The target is the probable flagellum biosynthesis repressor protein FlbT from Alphaproteobacteria.

Target sequence: MKSTLRISLKAGERIFINGAVLRVDRKVALEFLNDVTFLLENHVLQPEGATTPLRQLYFIAQMILINPEGKDHSTAMFRKSITMLLTCFKNEEILAELKRIDALVSTGRAFDALKAIRGLYAIEDNILNNQELPPTMVEQIRREIAPWR

Starting minibinder sequence: MSKEEKKFYLWIAFFLSSIPYLKEFSKEERDFFIEGFVKANVEKFKKEFGLSEEEAIEFFKKKVER

In silico complex, binder last:
């Protein structure tokens, strides 16, 4: 379990703490003196941002913190998603970190898991930016989807 | 092709390759995954394929359903 954790909130900013949603009316600093499940509003990924496999994993993982009534369901979905990603990625740093992220969630450290996923974004972006997209793959995708128009 | 268009097609390719694993999910979990994927790309589905959000969701649900 983590010891003391210190965060700052701006006026009007929200925080999700153990299923409660709080909004502060002025700048405050908070120090958590024991373990608390929380998520800062500026760390919440909106659905529009879940545009890559790891961002989608982040979106699933944040549900563990945002919706404690659905925590068991969100955790199960997260574990299935990790298993899927472990078979899909080839990059060794991502694979090792996914195993560590899974262990963090399994031990109740979802906040730390979210931080670890964010730490992989640059690697994911570099892979996507450098990956070739064969024209035949584009044609196949278009054929599979285009009949709806 | 722009970098954004390339990323979109790579994401679609990833999603299609993940379908066998999604069959291990419950229907509610699959629907959540599909809806999130489509909602993240609504404008691109409209631009590239002329699909509304609802049409794209229906297409992928049929792809995953057994």
């Amino acid at each position: 379990m983590k010891s003391t954790l210190r965060i700052s909130l701006k006026a009007g900013e929200r925080i999700f703490i153990n299923g409660a949603v709080l909004r502060v009316d002025r700048k405050v600093a908070l120090e958590f003196l024991n373990d608390v499940t929380f998520l800062l509003e500026n760390h919440v990924l909106q659905p529009e941002g879940a545009t890559t496999p790891l961002r989608q994993l982040y979106f699933i993982a944040q549900m563990i913190l945002i919706n404690p009534e659905g925590k068991d369901h969100s955790t199960a979905m997260f574990r299935k998603s990790i298993t899927m990603l472990l078979t899909c990625f080839k990059n060794e740093e991502i694979l090792a970190e996914l195993k560590r992220i899974d262990a963090l969630v399994s031990t109740g450290r979802a906040f730390d898991a979210l931080k670890a996923i964010r730490g992989l974004y640059a690697i994911e972006d570099n892979i996507l930016n450098n990956q070739e997209l064969p024209p035949t793959m584009v044609e196949q995708i278009r054929r599979e989807i285009a009949p709806w128009r | 092709m722009s970098k954004e268009e390339k990323k979109f097609y790579l994401w679609i390719a990833f999603f299609l390759s993940s379908i066998p694993y999604l069959k291990e999910f419950s229907k509610e979990e699959r629907d959540f995954f599909i809806e999130g994927f489509v909602k993240a790309n609504v404008e691109k589905f409209k631009k590239e394929f002329g699909l509304s959000e609802e049409e794209a969701i229906e297409f992928f649900k049929k792809k995953v359903e057994r």

Every structure and binding outcome described here was computed, and none was measured.

The first round made p.Glu48Ala in the binder's second helix, and predicted binding was essentially unchanged. Glu48 had formed a salt bridge with the target's Arg142, whereas alanine held no lasting contact. The ion pair appeared dispensable, and the starting design remained the template for the next substitution.

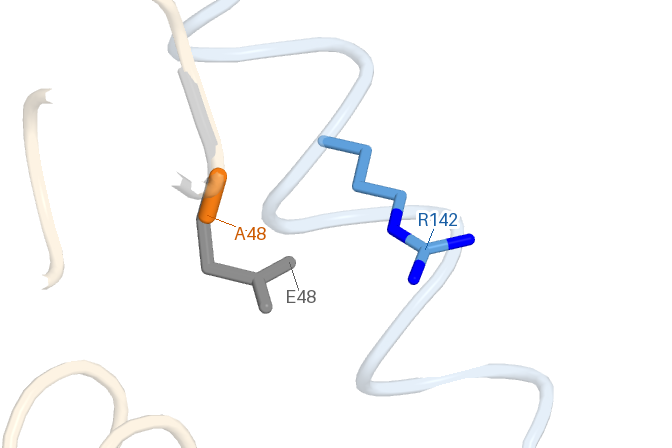
The p.Glu48Ala site beside target Arg142, with the old side chain gray, the new one orange and target residues blue. Dashes in these pictures mark polar contacts in a single prediction; a bond that most other predictions lack is treated as absent in the text.

Next came p.Phe14Gln in the first helix, which was predicted to diminish binding severely and was discarded. The phenyl ring had rested against the target's Pro53, Leu85 and Cys88; with glutamine, the binder could not be placed reliably. A polar amide was probably a poor occupant of this nonpolar patch.

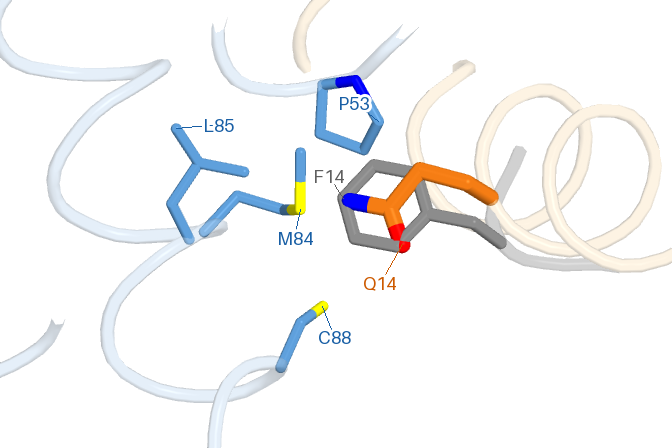
The p.Phe14Gln site with target Pro53, Met84, Leu85 and Cys88.

With p.Glu29Arg, in the second helix, the design became a far poorer predicted binder, and the template stood. Glu29 had lain against the target's His73, Met77 and Lys80, pairing with the lysine's charge. The variant had no dependable binding mode, plausibly because a longer, positive side chain suited this spot beside Lys80 badly.

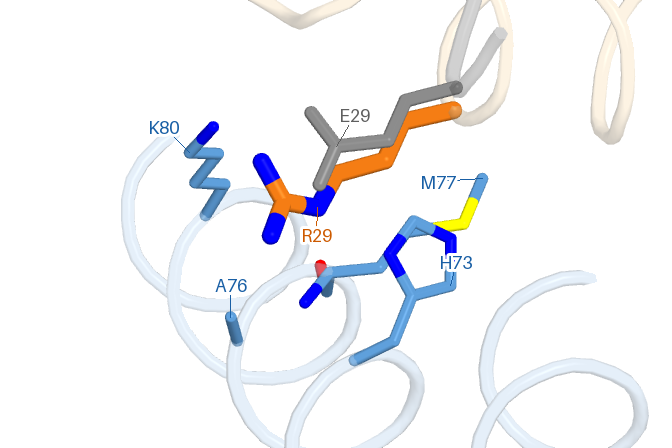
The p.Glu29Arg variant overlaid on the earlier pose, with target His73, Met77 and Lys80.

The p.Ala13His substitution in the first helix made no appreciable difference to the score and was not kept. Alanine had only grazed the target's Met137 and Ile141, while histidine reached far enough to pack against Met137. Elsewhere, binder Glu55 gained a backbone hydrogen bond to target Trp148 and binder Lys63 lost its salt bridge to target Glu144, so gains and losses may have cancelled.

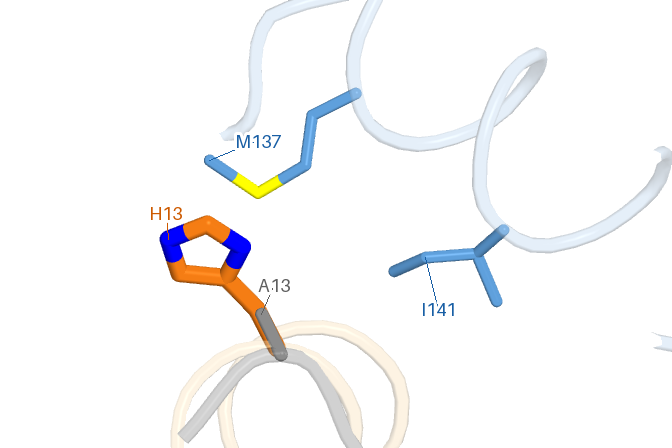
The p.Ala13His site with target Met137 and Ile141.

On the same helix, p.Tyr9Gln was predicted to bind more weakly and was dropped. Tyrosine had packed against the target's Leu133, Val138, Ile141 and Arg142, also hydrogen bonding to the arginine. Glutamine merely brushed them, and binder Met1 lost its hold on Leu133 and Val138. This largely aliphatic surface seemed to need a more hydrophobic partner.

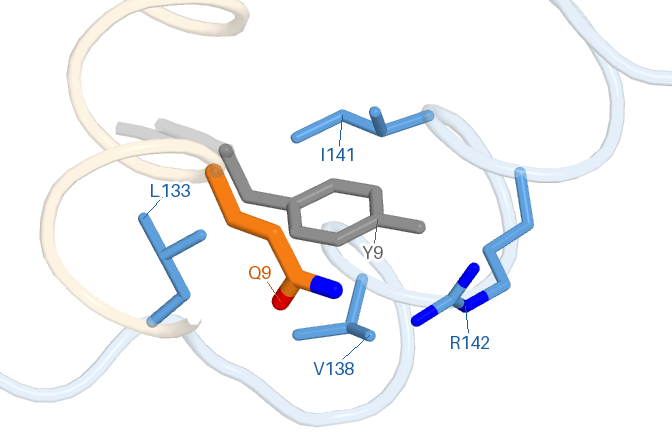
The p.Tyr9Gln site with target Leu133, Val138, Ile141 and Arg142.

Farther along that helix, p.Ser18Gln was predicted to boost binding and became the template. Serine and glutamine both touched the target's Met84, but binder Phe14 now also reached target Phe89, and binder Phe25 reached Met84. The longer side chain may have helped these neighboring rings settle into place.

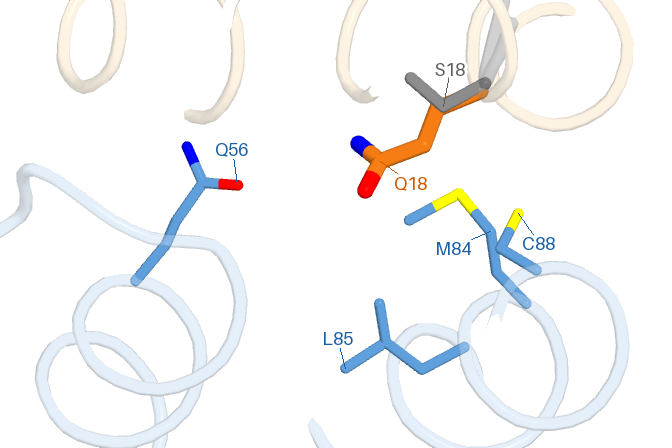
The p.Ser18Gln site with target Gln56, Met84, Leu85 and Cys88.

The following round tested p.Ser17Glu, which scored level with the template and was set aside. Both side chains only skimmed the target's Cys88, suggesting a peripheral position where a charge cost little and earned little.

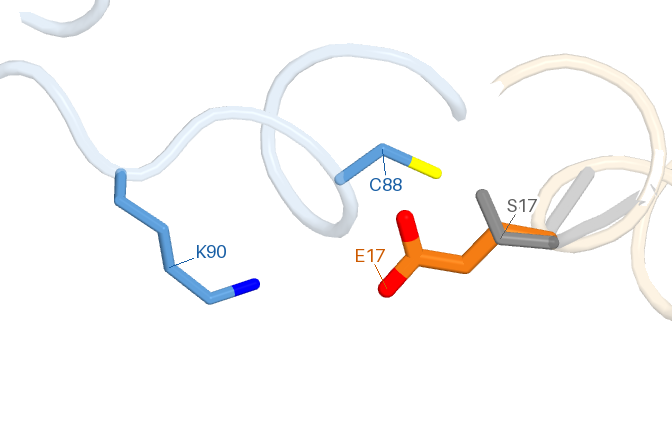
The p.Ser17Glu site with target Cys88 and Lys90.

At the binder's N terminus, p.Met1Phe proved inferior by the score and was not retained. The ring met the target's Leu133 and Val138 just as methionine had, but the first helix lost contacts, including binder Leu10 with target Leu128 and binder Phe14 with target Phe89. A more rigid group at the tip may have shifted the helix.

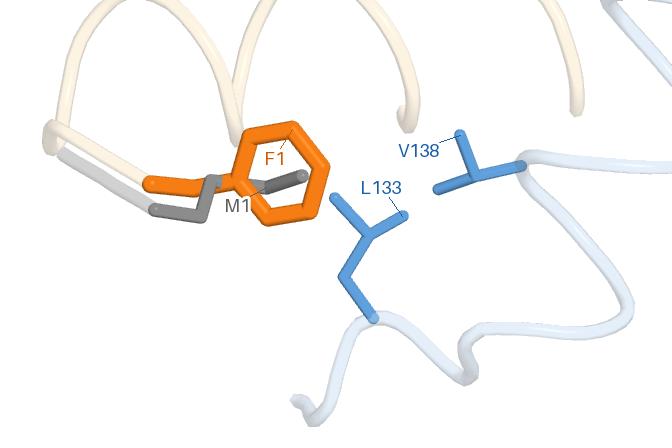
The p.Met1Phe site with target Leu133 and Val138.

Together, p.Glu29Trp and p.Leu51Trp were predicted to weaken binding drastically, and neither was kept. Glu29 had supplied the salt bridge to target Lys80, while Leu51, in a loop, had only lightly met target Ile145 and Trp148. No trustworthy complex emerged. Losing the acid again was a plausible cause, although either bulky indole could have contributed.

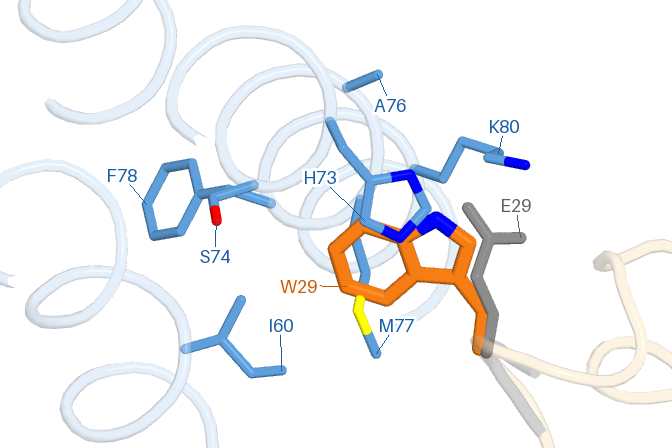
The p.Glu29Trp site overlaid on the earlier pose, with target His73, Met77 and Lys80.

Another pair, p.Tyr21Trp and p.Phe59Met, gave a poorer predicted binder and left the template as it was. Tyr21 had covered the target's Met84, Thr87 and Cys88, of which tryptophan retained only Met84. In the binder's third helix, methionine kept the contact with target Ile145 but traded Glu144 for Trp148. Either change in shape could have been responsible.

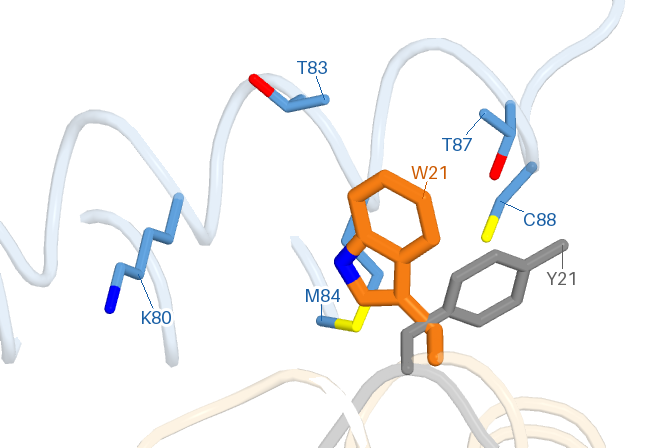
The p.Tyr21Trp site with target Met84, Thr87 and Cys88.

Combining p.Trp11Gln with p.Gly36Ile produced a design predicted to bind more tightly, and both entered the template. Glutamine preserved the hydrogen bond to the backbone of target Thr51 but gave up the indole's packing on Thr51, Thr52, Pro53 and Gln56. In the second helix, glycine had scarcely reached target Gln56, whereas isoleucine packed against both it and the target's Phe59. Isoleucine may have filled a gap and steadied the helix, but the two effects could not be separated.

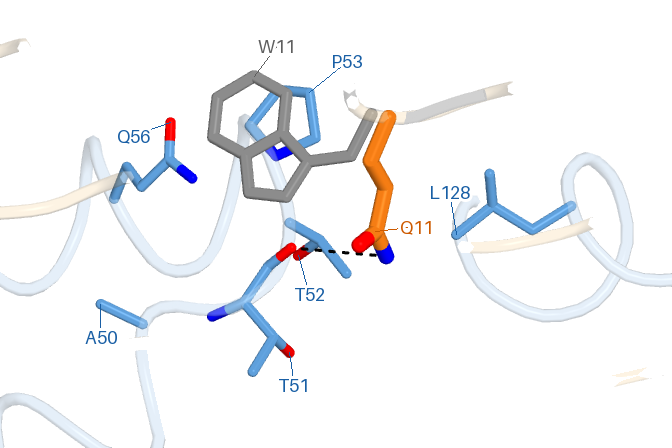
The p.Trp11Gln site with target Thr51, Thr52, Pro53 and Gln56.

In the loop between the binder's first two helices, p.Phe25Trp was superior by the score and was carried forward. Phenylalanine had contacted the target's Lys80 and Met84; tryptophan kept these and extended to Met77 and Ser81. Binder Ile36 also gained target Ile60. The broader ring probably covered this methionine-rich face more fully, outweighing losses such as the hydrogen bond from binder Gln11.

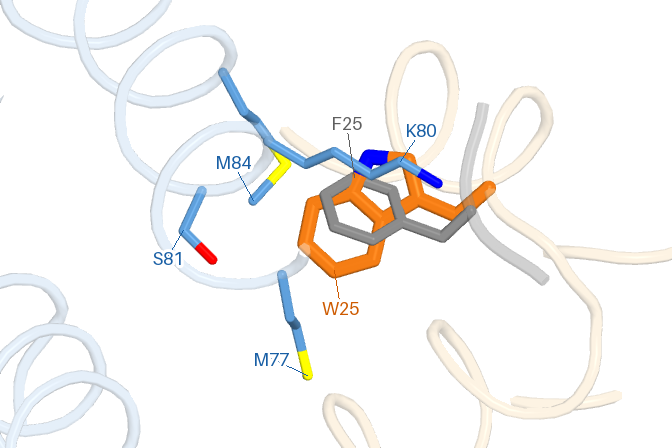
The p.Phe25Trp site with target Met77, Lys80, Ser81 and Met84.

The binder's p.Phe59Leu substitution was predicted to diminish binding and was rejected. Phenylalanine had spanned the target's Glu144, Ile145 and Trp148, but leucine touched only Ile145. Hydrophobicity alone seemed insufficient, and the reach of a flat ring probably mattered, consistent with the earlier pair that put methionine here.

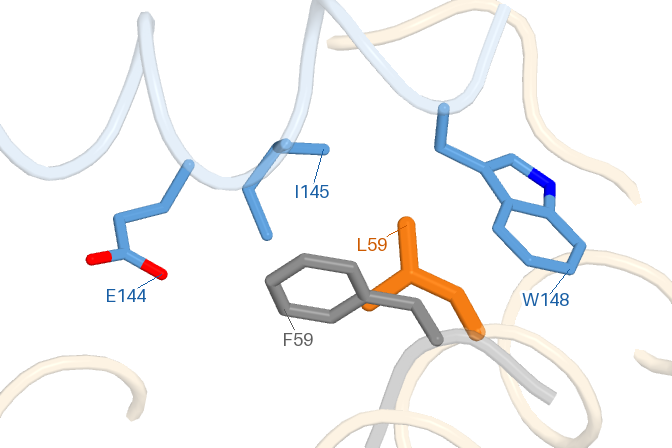
The p.Phe59Leu site with target Glu144, Ile145 and Trp148.

Also in the third helix, p.Glu55Tyr was predicted to bind more weakly, so glutamate stayed. The backbone hydrogen bond to target Trp148 disappeared, and tyrosine made only glancing contact with the indole. Distant packing, including binder Phe33 against target Met77, was lost too, hinting at a small shift of the whole binder.

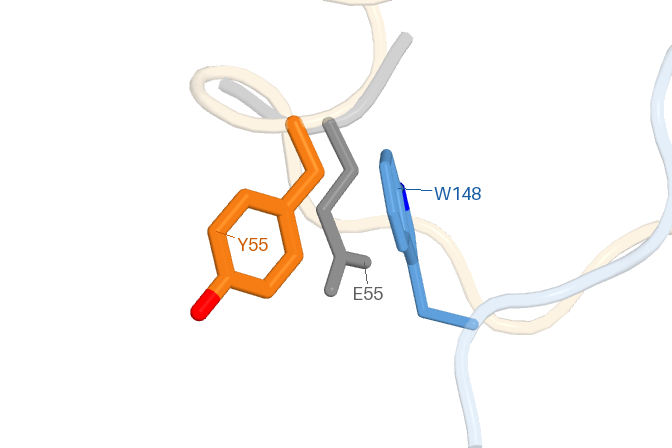
The p.Glu55Tyr site with target Trp148.

A return to binder position 9 with p.Tyr9Ile left predicted binding about the same, and the template kept tyrosine. Isoleucine still packed against the target's Leu133, Val138 and Ile141. It lost the contact and hydrogen bond with Arg142, which instead formed a salt bridge with binder Glu5. Set beside the glutamine result, this suggested that nonpolar packing mattered more than the hydroxyl.

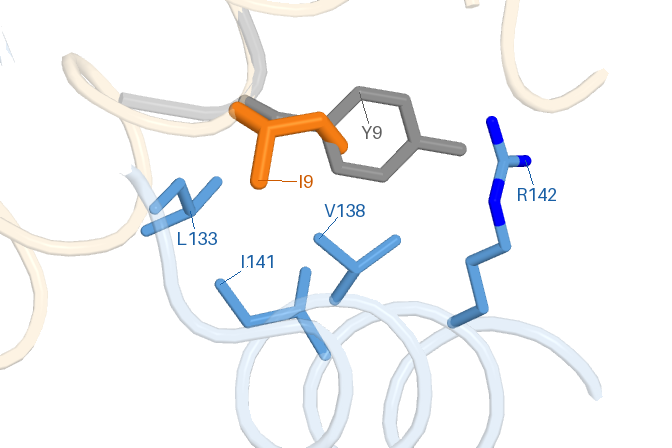
The p.Tyr9Ile site with target Leu133, Val138, Ile141 and Arg142.

By the score, p.Phe14Glu was far inferior and was discarded. Phenylalanine had engaged the target's Pro53, Leu85, Cys88 and Phe89, while glutamate reached only Pro53. Stripping a carboxylate of water against nonpolar side chains is costly, and, as with glutamine, the patch appeared to resist a polar group.

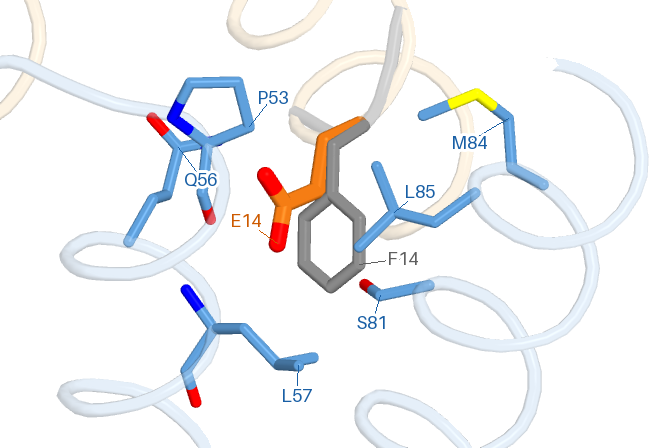
The p.Phe14Glu site, with the old binder overlaid on the new pose, near target Pro53, Met84 and Leu85.

The pairing of p.Ile36Asn and p.Lys62Ile yielded a poorer predicted binder and was not adopted. Isoleucine at binder position 36 had packed against the target's Gln56, Phe59 and Ile60, whereas asparagine held only Phe59. At binder position 62, lysine and isoleucine both leaned on target Trp148. The lost packing at position 36 was the likelier cause, though neither substitution was tested alone.

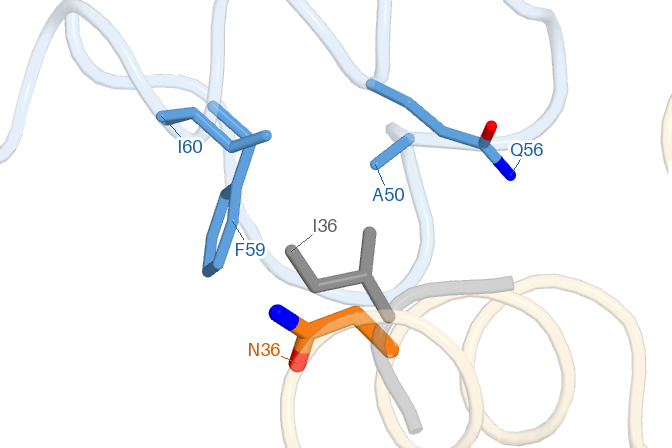
The p.Ile36Asn site with target Gln56, Phe59 and Ile60.

The best design overall carried p.Trp11Gln, p.Ser18Gln, p.Phe25Trp and p.Gly36Ile. It was a far better predicted binder than the starting design, with a confidently modelled interface.

Final sequence: MSKEEKKFYLQIAFFLSQIPYLKEWSKEERDFFIEIFVKANVEKFKKEFGLSEEEAIEFFKKKVER

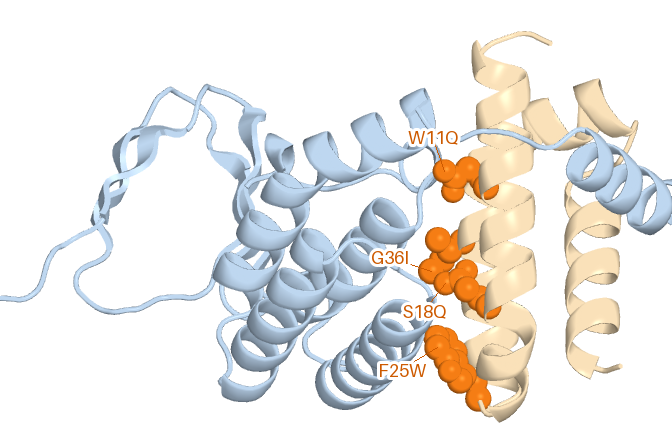
The final complex, with the target pale blue, the binder pale orange and side chains that differ from the start as orange spheres.

The predictions favored well-fitted hydrophobic side chains against the target's helices. At binder position 14, that meant phenylalanine on target Pro53, Leu85, Cys88 and Phe89. They also favored tryptophan at binder position 25 over target Met77 and Met84, tyrosine or isoleucine at position 9 against target Leu133, Val138 and Ile141, and phenylalanine at position 59 beside target Ile145 and Trp148. Among the binder's polar residues, they preferred glutamate at 29, facing target Lys80, and glutamine at 18, beside target Met84. Isoleucine at binder position 36, glutamine at 11 and tyrosine at 21 were supported only by paired substitutions.

The predictions disfavored polar side chains at binder positions 9 and 14 when they displaced that packing, a positive charge at 29, leucine at 59, and the aromatic rings tried at 1 and 55. They were indifferent to the changes made at 13, 17 and 48.